Tuning a minibinder against a putative RNA methyltransferase

The target is putative ribosomal RNA large subunit methyltransferase H from Methanomicrobiales: MRFRIVAVGKIKEPYLKDGIAEYAKRLSGSAVLEITEVADEPLPNRDREAEAARILDREGERILGAIQPGETVVLLDVGGSMWSSEELAGIIRENALAGRSRIAFVIGGTLGAAPAVRARADYRWSLSRATFPHQIVRLLVAEQVYRAVRIIRGEAYHR

The starting minibinder has 63 residues: SYYDEEDNELFGRFLRQAYRHYREEENEYYRNRDEGDEERRRQFRNARRFYREIFRQYDLPPL

Co-folded model of the target and the binder:
């Protein structure tokens, strides 16, 4: 299995980079976890809806350009389904069994994700109904992927 | 369990550090403001609830 986190903006905090790298290291015996960052746009001043739409479209173009052909796309979206760790593990296993061994987890910018990105997504996953900052989502996704792989391996393991 | 005590301790360390960073941002926001605007107040409350829920989910010491 090959997992990618495709995210808008650069991780600013060293501890978040370290956390994500740690989960990638712990996965390396079972799966590959890679991070792809696309450039963000400066946020608009208030009362600039047209500018917000252009920001979303430009960030969306970068996201779509970063997604590889044949990847299963899971969009992190407040309107998505709230999954248990077991449900995430099931989705990963089902895609692997169907020959879809590459999964991209997409994290939009501060304004969310463009409609085109939502239309591309095969799944929409919600960590929370509330909009909250920001870069912690990458760490949570990395940990949840690690946990899901541990569940899958535990289900196949015999002692 | 598939997820042992060492895994949970590691995650807890990253989450507590993230929570401290969040609290520093909130404190900085209010340093020059009495209350802030309604949207910012809601954002801070939602984030605090989010961290509480995650800490509870992973059986970590309360915030």
């Amino acid at each position: 299995m090959r997992f990618r986190i495709v995210a808008v903006g650069k991780i600013k905090e060293p501890y978040l980079k370290d956390g994500i790298a740690e989960y990638a290291k712990r996965l390396s015996g079972s799966a590959v976890l890679e991070i792809t960052e696309v450039a963000d746009e400066p946020l608009p001043n208030r009362d600039r809806e047209a500018e917000a739409a252009r920001i979303l479209d430009r960030e969306g173009e970068r996201i779509l350009g970063a997604i590889q052909p044949g990847e299963t796309v899971v969009l992190l979206d407040v309107g998505g389904s709230m999954w248990s760790s077991e449900e995430l593990a099931g989705i990963i296993r089902e895609n692997a069994l169907a020959g879809r061994s590459r999964i991209a987890f997409v994290i939009g910018g501060t304004l969310g994700a463009a409609p085109a990105v939502r239309a591309r997504a095969d799944y929409r996953w919600s960590l929370s109904r509330a909009t909250f900052p920001h870069q912690i989502v990458r760490l949570l996704v990395a940990e949840q992927v690690y946990r899901a792989v541990r569940i899958i391996r535990g289900e196949a393991y015999h002692r | 369990s598939y997820y042992d005590e060492e895994d949970n301790e590691l995650f807890g360390r990253f989450l507590r550090q993230a929570y401290r960073h969040y609290r520093e941002e909130e404190n900085e926001y209010y340093r020059n403001r009495d209350e802030g605007d309604e949207e910012r107040r809601r954002q801070f409350r939602n984030a605090r609830r989010f961290y509480r829920e995650i800490f509870r989910q992973y059986d970590l010491p309360p915030l």

Two binder helices cover a hydrophobic target patch formed by F132, I136 and L140. Around it lie the target's Y15, its arginines R26, R147 and R150, and its loop residues L127 to T131. Every structure and binding outcome here is computed, not measured. Each candidate mutates the baseline, the best binder so far, and is compared with it.

Q: Binder D7 forms salt bridges with target R26 and R150, while binder Y58 hydrogen-bonds to target Q144. Does D7L/Y58T improve recognition?

A: No, predicted recognition worsens sharply. The binder cannot be placed reliably, so there are no new contacts to interpret and no telling which mutation is responsible.

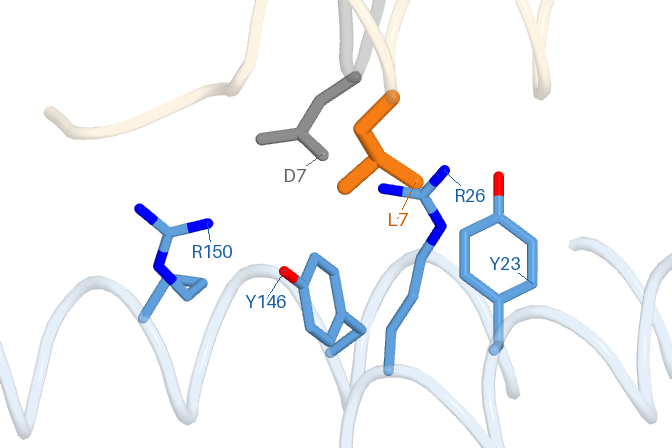
D7L, with the old side chain gray, the new one orange, and target Y23, R26, Y146 and R150 blue. The close-ups each come from a single predicted structure, whose polar contacts are dashed; a bond that most other predictions lack is treated as absent in the text.

Q: I only have budget for variants that improve binding. Does D7A, which removes the carboxylate paired with target R26 and R150, qualify?

A: It doesn't; predicted binding is flat. A7 still touches target Y146, and the binder shifts so that its E6 pairs with both arginines. This neighboring acid probably compensates.

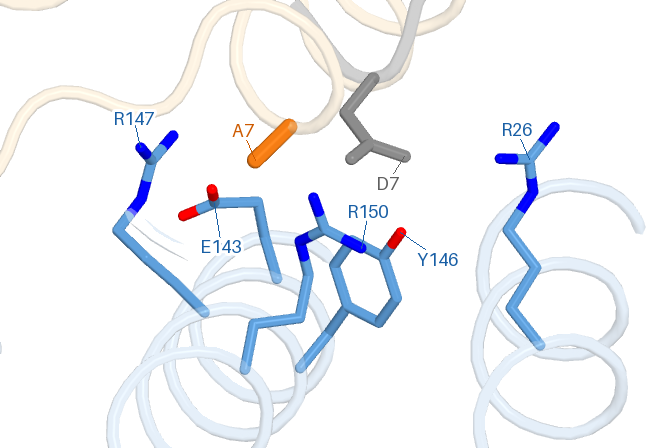
D7A beside target R26, Y146, R147 and R150.

Q: Binder Y2 rests on target I151, and binder E25 has no lasting contact. Give me a call on Y2V/E25T: keep, cut, or indifferent?

A: Indifferent; modelled binding is about the same. Neither new residue holds on to the target, while binder N8 gains a hydrogen bond to target R147. The tyrosine's contact appears dispensable here.

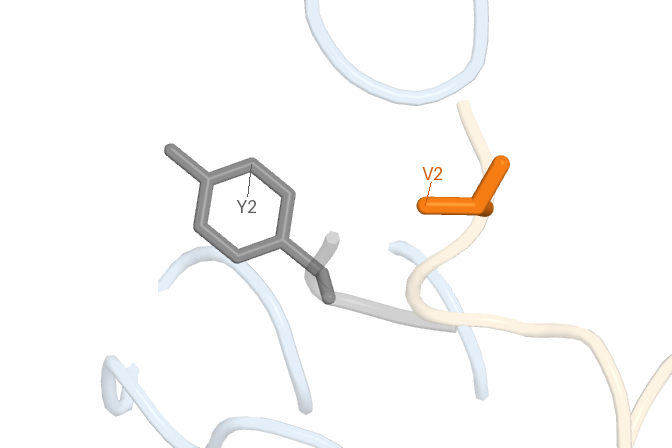
Y2V, with the old binder overlaid on the new pose and no target residue near enough to draw.

Q: Would D7K, which reverses the charge facing target R26 and R150, be a gain or a loss?

A: A predicted loss. K7 keeps contact with target Y146 but brings a positive charge close to both arginines. Since alanine is tolerated, repulsion is a likelier cause than the missing acid alone.

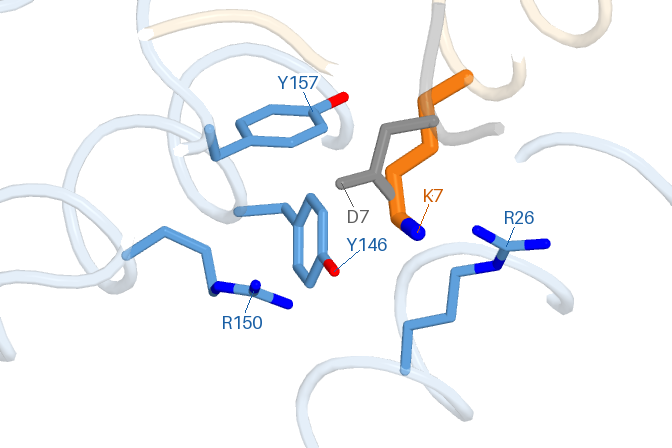
D7K among target R26, Y146, R150 and Y157.

Q: Binder Y58 bonds to target Q144 and lies against target R147. Could Y58K weaken the interaction?

A: Unlikely; it is expected to stay similar. K58 gives up the hydrogen bond and sits near the like charge of target R147. The contacts don't explain why this is tolerated.

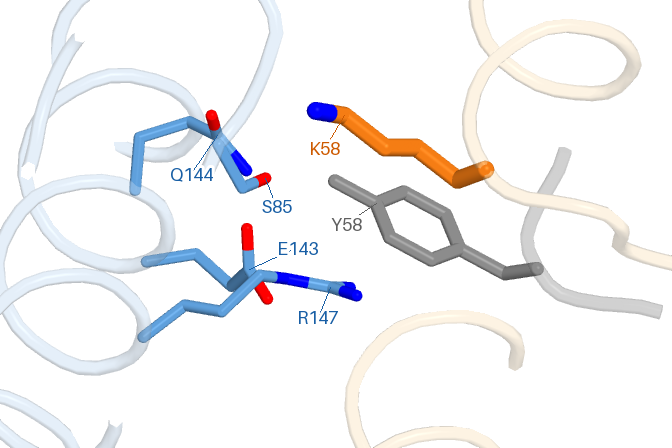
Y58K with target S85, E143, Q144 and R147.

Q: Binder Q43 makes no consistent contact with the target. Does Q43Y improve recognition?

A: Yes, predicted recognition improves, and Q43Y enters the baseline. Y43 has no consistent contact in this model either. Binder Y3 gains a hydrogen bond to target R147 and contact with target R150, which loses its salt bridge to binder D7. The benefit may be indirect.

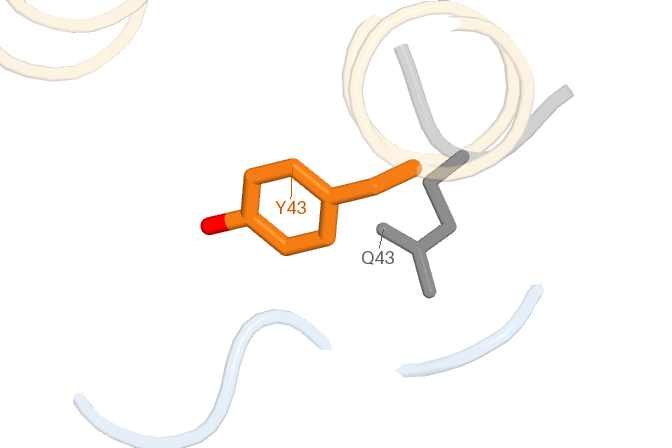
Q43Y, with no target residue close enough to show.

Q: Binder H21 leans on target Y15. If the budget covers only improvements, does H21N qualify?

A: It doesn't; computed binding is flat. N21 touches the same tyrosine, suggesting that this contact does not need a ring.

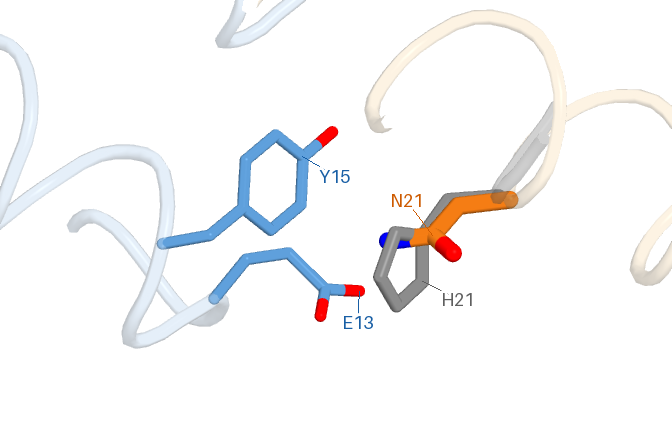
H21N next to target E13 and Y15.

Q: Binder H21 touches target Y15, and binder F50 nestles among target S128, F132, P133, I136 and L140. Keep, cut, or indifferent on H21Y/F50H?

A: Cut; predicted binding worsens. Y21 retains its contact, but H50 meets target A130, T131 and F132, leaving I136 and L140. A smaller, more polar ring may suit this hydrophobic patch poorly, though either mutation could contribute.

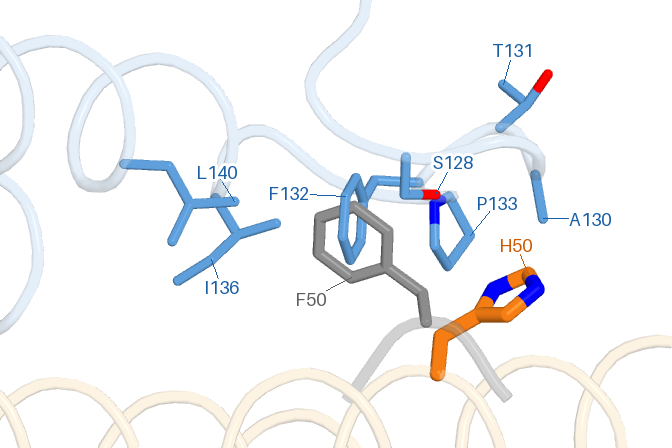
F50H with target A130, T131, F132, I136 and L140.

Q: Binder D7 bonds to target R26 and Y146, and binder E53 to target S128. Would D7G/E53L be a gain or a loss?

A: A loss, by prediction. G7 only grazes target R147, and L53 only brushes target S128 and A130. Losing polar bonds on both helices may be the cause, and glycine can also destabilize a helix.

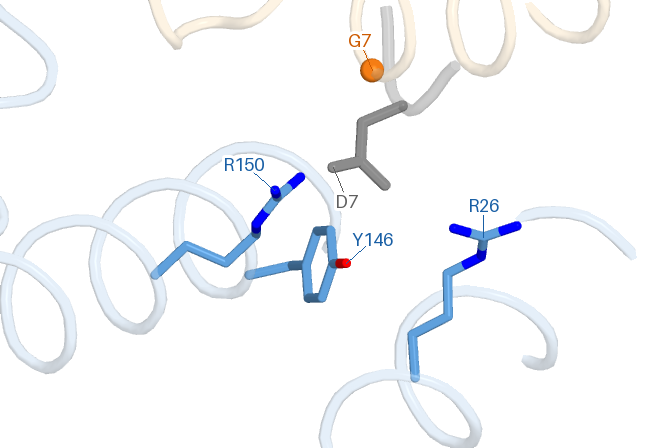
D7G near target R26, Y146 and R150.

Q: Binder Q17 and A18 both meet target Y15, and A18 also meets target I136. Could Q17L/A18Y weaken the interaction?

A: Yes, it is predicted to weaken greatly. Both positions keep their partners and Y18 adds target L16, but binder L15 loses target I136. A bulky ring in alanine's place may disturb the helix's fit, although its effect is not isolated.

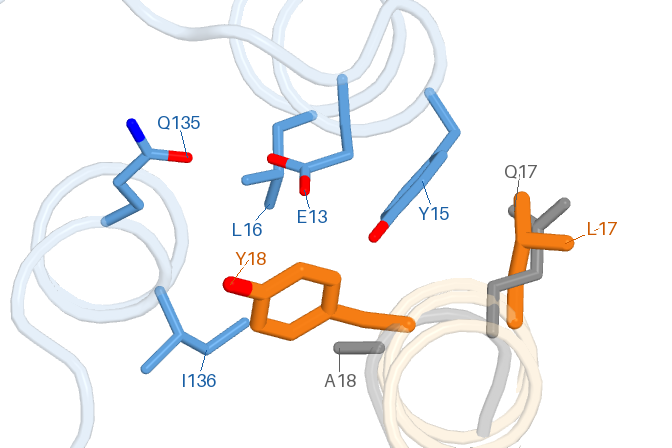
Q17L/A18Y with target Y15, L16 and I136.

Q: Binder F11 sits against target L140 and E143, while binder N46 skims target A130 and T131. Does F11L/N46E improve recognition?

A: Yes, modelled recognition improves, and both mutations carry forward. L11 keeps target E143 and makes a backbone hydrogen bond to target Y23. E46 hydrogen-bonds to the backbone of target T131, and binder L15 picks up target L140. Glutamate's reach plausibly helps, but the credit belongs to the pair.

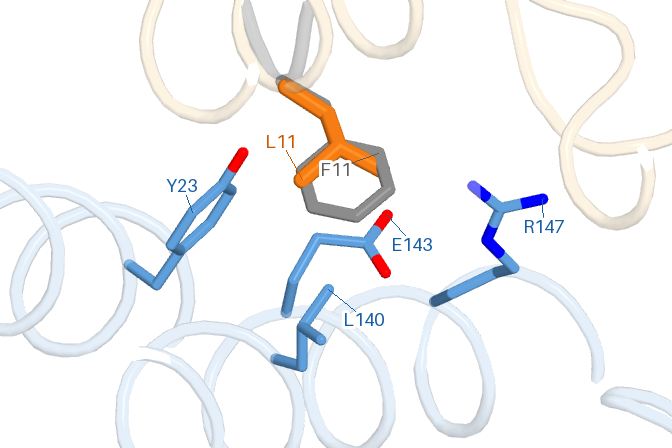
F11L beside target Y23, L140, E143 and R147.

Q: Binder E46 holds the backbone of target T131, and binder R49 lies along target R129 and A130. Does E46Q/R49E earn a place in the budget?

A: It doesn't; predicted binding goes down. Q46 and E49 make only glancing contact with target T131 and A130, respectively. A looser hold on this loop is the likely reason.

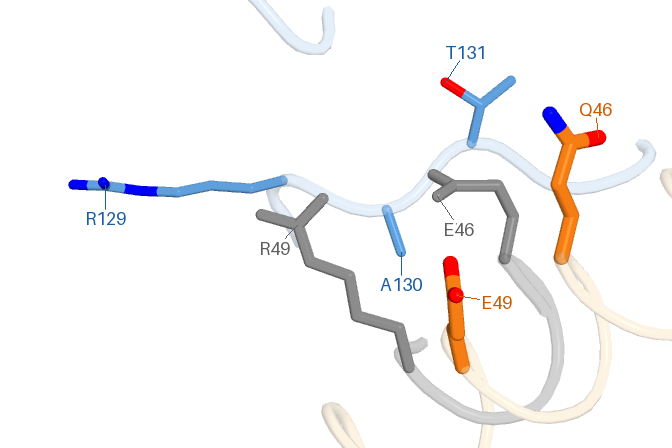
E46Q/R49E with target R129, A130 and T131.

Q: Binder D7 pairs with target R26 and R150, and binder E46 bonds to target T131. What is the call on D7E/E46D: keep, cut, or indifferent?

A: Cut; computed binding is far worse. E7 preserves the salt bridges, but D46 loses the bond to the target backbone. Aspartate may be too short to reach it, though the longer E7 could also unsettle the fit.

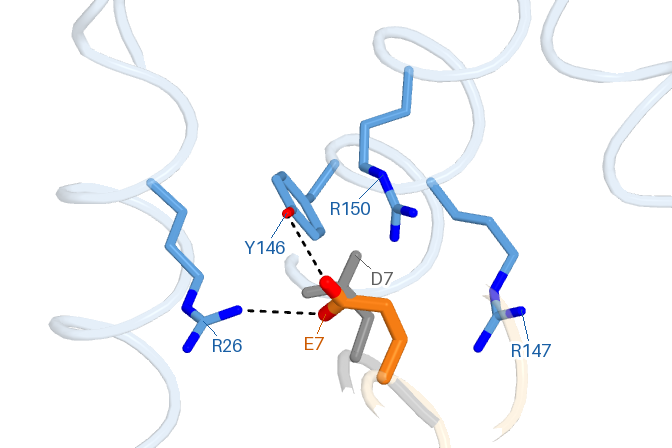
D7E among target R26, Y146, R147 and R150.

Q: Binder N8 grazes target R147, and binder L11 contacts target Y23 and E143. Would N8H/L11F be a gain or a loss?

A: A predicted gain, and this becomes the baseline. H8 has no persistent contact, while the restored F11 again covers target L140 and E143. Binder Y2 adds target R153 and Y157, and binder Y3 bonds to target R147. Fuller packing may explain the gain, but an indirect role for H8 remains possible.

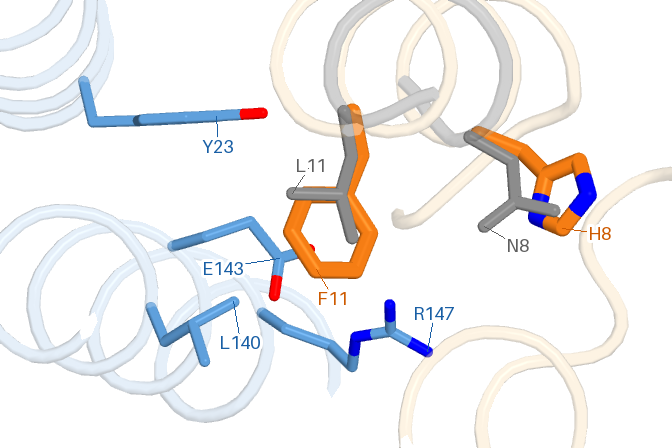
N8H/L11F with target Y23, L140, E143 and R147.

Q: Binder Q17 touches target Y15, and binder F50 spans target S128, A130, F132, I136 and L140. Could Q17L/F50Y weaken the interaction?

A: Yes, a large weakening is expected. Both positions retain their partners and Y50 adds target T131, but binder E46 loses its bond to that residue's backbone and binder R49 leaves target R129. The added hydroxyl may crowd the loop, or L17 may be at fault.

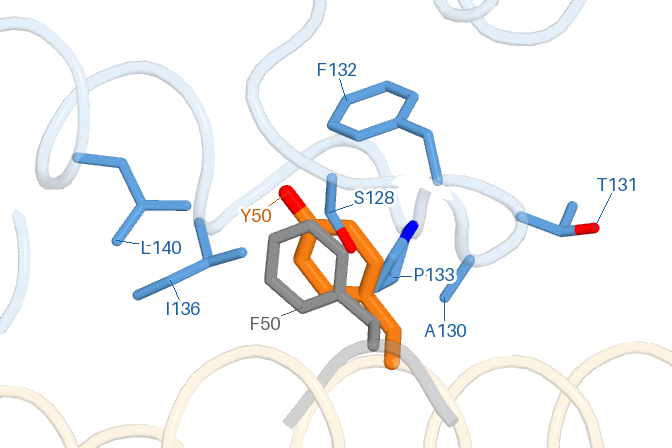
F50Y with target S128, T131, F132, I136 and L140.

Q: Binder F11 covers target L140 and E143, and binder A18 tucks against target Y15 and I136. Does F11Y/A18S improve recognition?

A: No, predicted recognition is much worse. Those contacts persist, and S18 adds a hydrogen bond to target Y15. The contacts offer no clear explanation, though burying hydroxyls against hydrophobic surface may be costly.

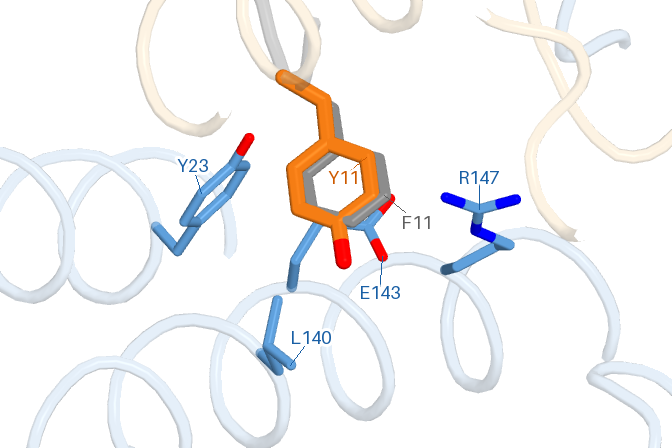
F11Y near target Y23, L140, E143 and R147.

Q: Binder F11 and F50 both meet target L140, and F50 also reaches target I136. On an improvements-only budget, does F11W/F50V qualify?

A: It doesn't; modelled binding falls steeply. W11 adds target Y23 and L139, but V50 retains only target A130 and F132, and binder L15 loses target I136 and L140. Enlarging one side chain while shrinking the other probably spoils the central packing.

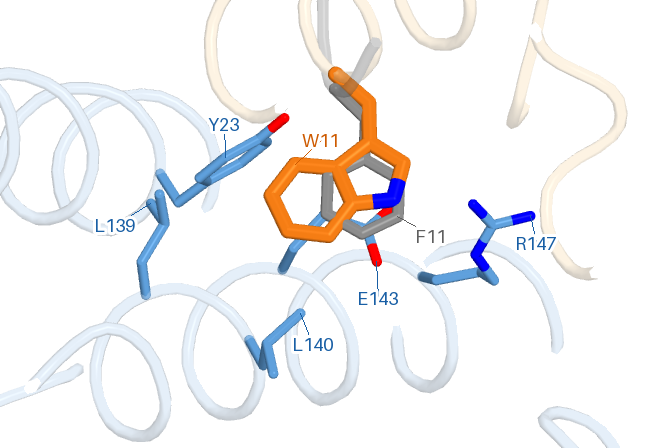
F11W beside target Y23, L139, L140 and E143.

Q: Binder F11 and I54 both rest on target L140. Keep, cut, or indifferent on F11T/I54W?

A: Cut; predicted binding worsens greatly. T11 leaves target L140 and hydrogen-bonds to target Y23, while W54 bonds to the backbone of target L127. These bonds apparently cannot offset the altered packing, which includes binder Y2 losing target R153 and Y157.

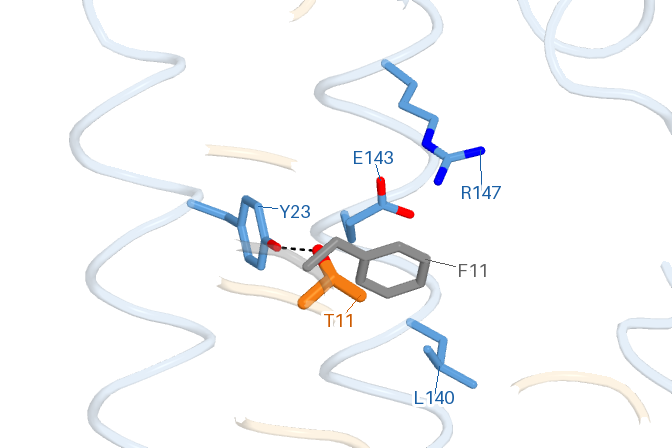
F11T with target Y23, L140, E143 and R147.

Q: Binder H21 touches target Y15, and binder R49 contacts target R129 and A130. Would H21W/R49L be a gain or a loss?

A: A large predicted loss. W21 stays on the tyrosine, but L49 has no stable contact and binder A18 loses target I136. Releasing the loop and adding bulk at position 21 may both contribute.

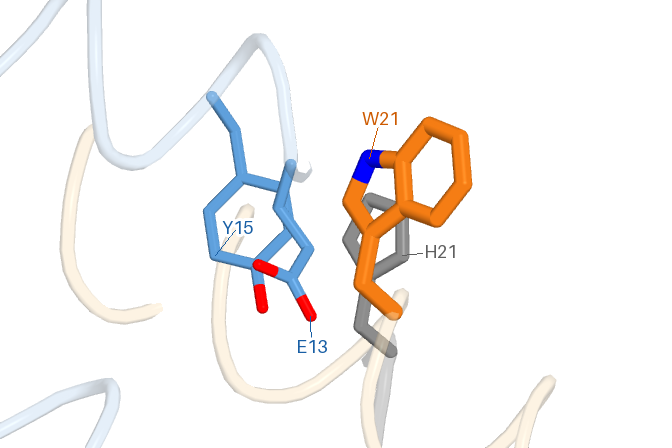
H21W next to target E13 and Y15.

The best design overall carries N8H/Q43Y/N46E. It has a confidently modelled interface and is predicted to bind far better than the start: SYYDEEDHELFGRFLRQAYRHYREEENEYYRNRDEGDEERRRYFREARRFYREIFRQYDLPPL

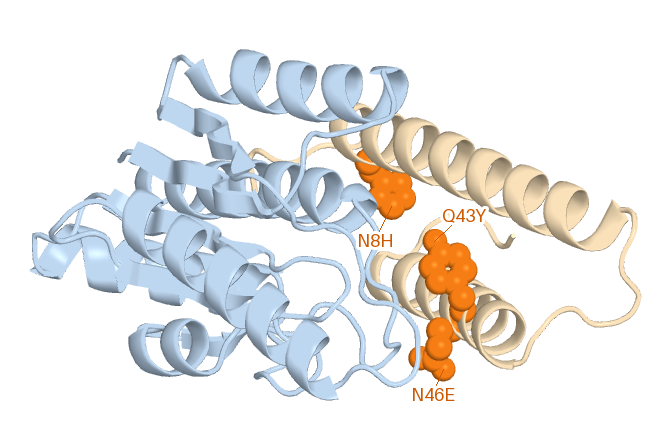
The final complex, with the target pale blue, the binder pale orange, and the N8H/Q43Y/N46E side chains as orange spheres.

The predictions favor a hydrophobic center, with phenylalanine at binder positions 11 and 50, supported by L15 and I54, over target F132, I136 and L140. Binder L10 and F14 cover target Y23, and in the final model binder Y43 reaches target F132. Leucine is workable at 11. Every candidate that replaces F50 or the small A18, or puts tyrosine, tryptophan or threonine at 11, fares worse, though each carries a second mutation.

Along the target loop, the predictions favor long polar side chains: binder E46 reaching the backbone of target T131, binder R49 lying on target R129 and A130, and binder E53 bonding to target S128. This evidence also comes from paired mutations.

Near the target's arginines, the favored binder has Y3 bonding to target E143 and R147, and an acid facing target R26, supplied by binder D7 or apparently by its neighbor E6. Binder positions 2, 21 and 58 each tolerate at least one substitution. The predictions argue against a positive charge at 7, against loosening the hold on the loop, and against trading snug hydrophobic packing for extra hydrogen bonds.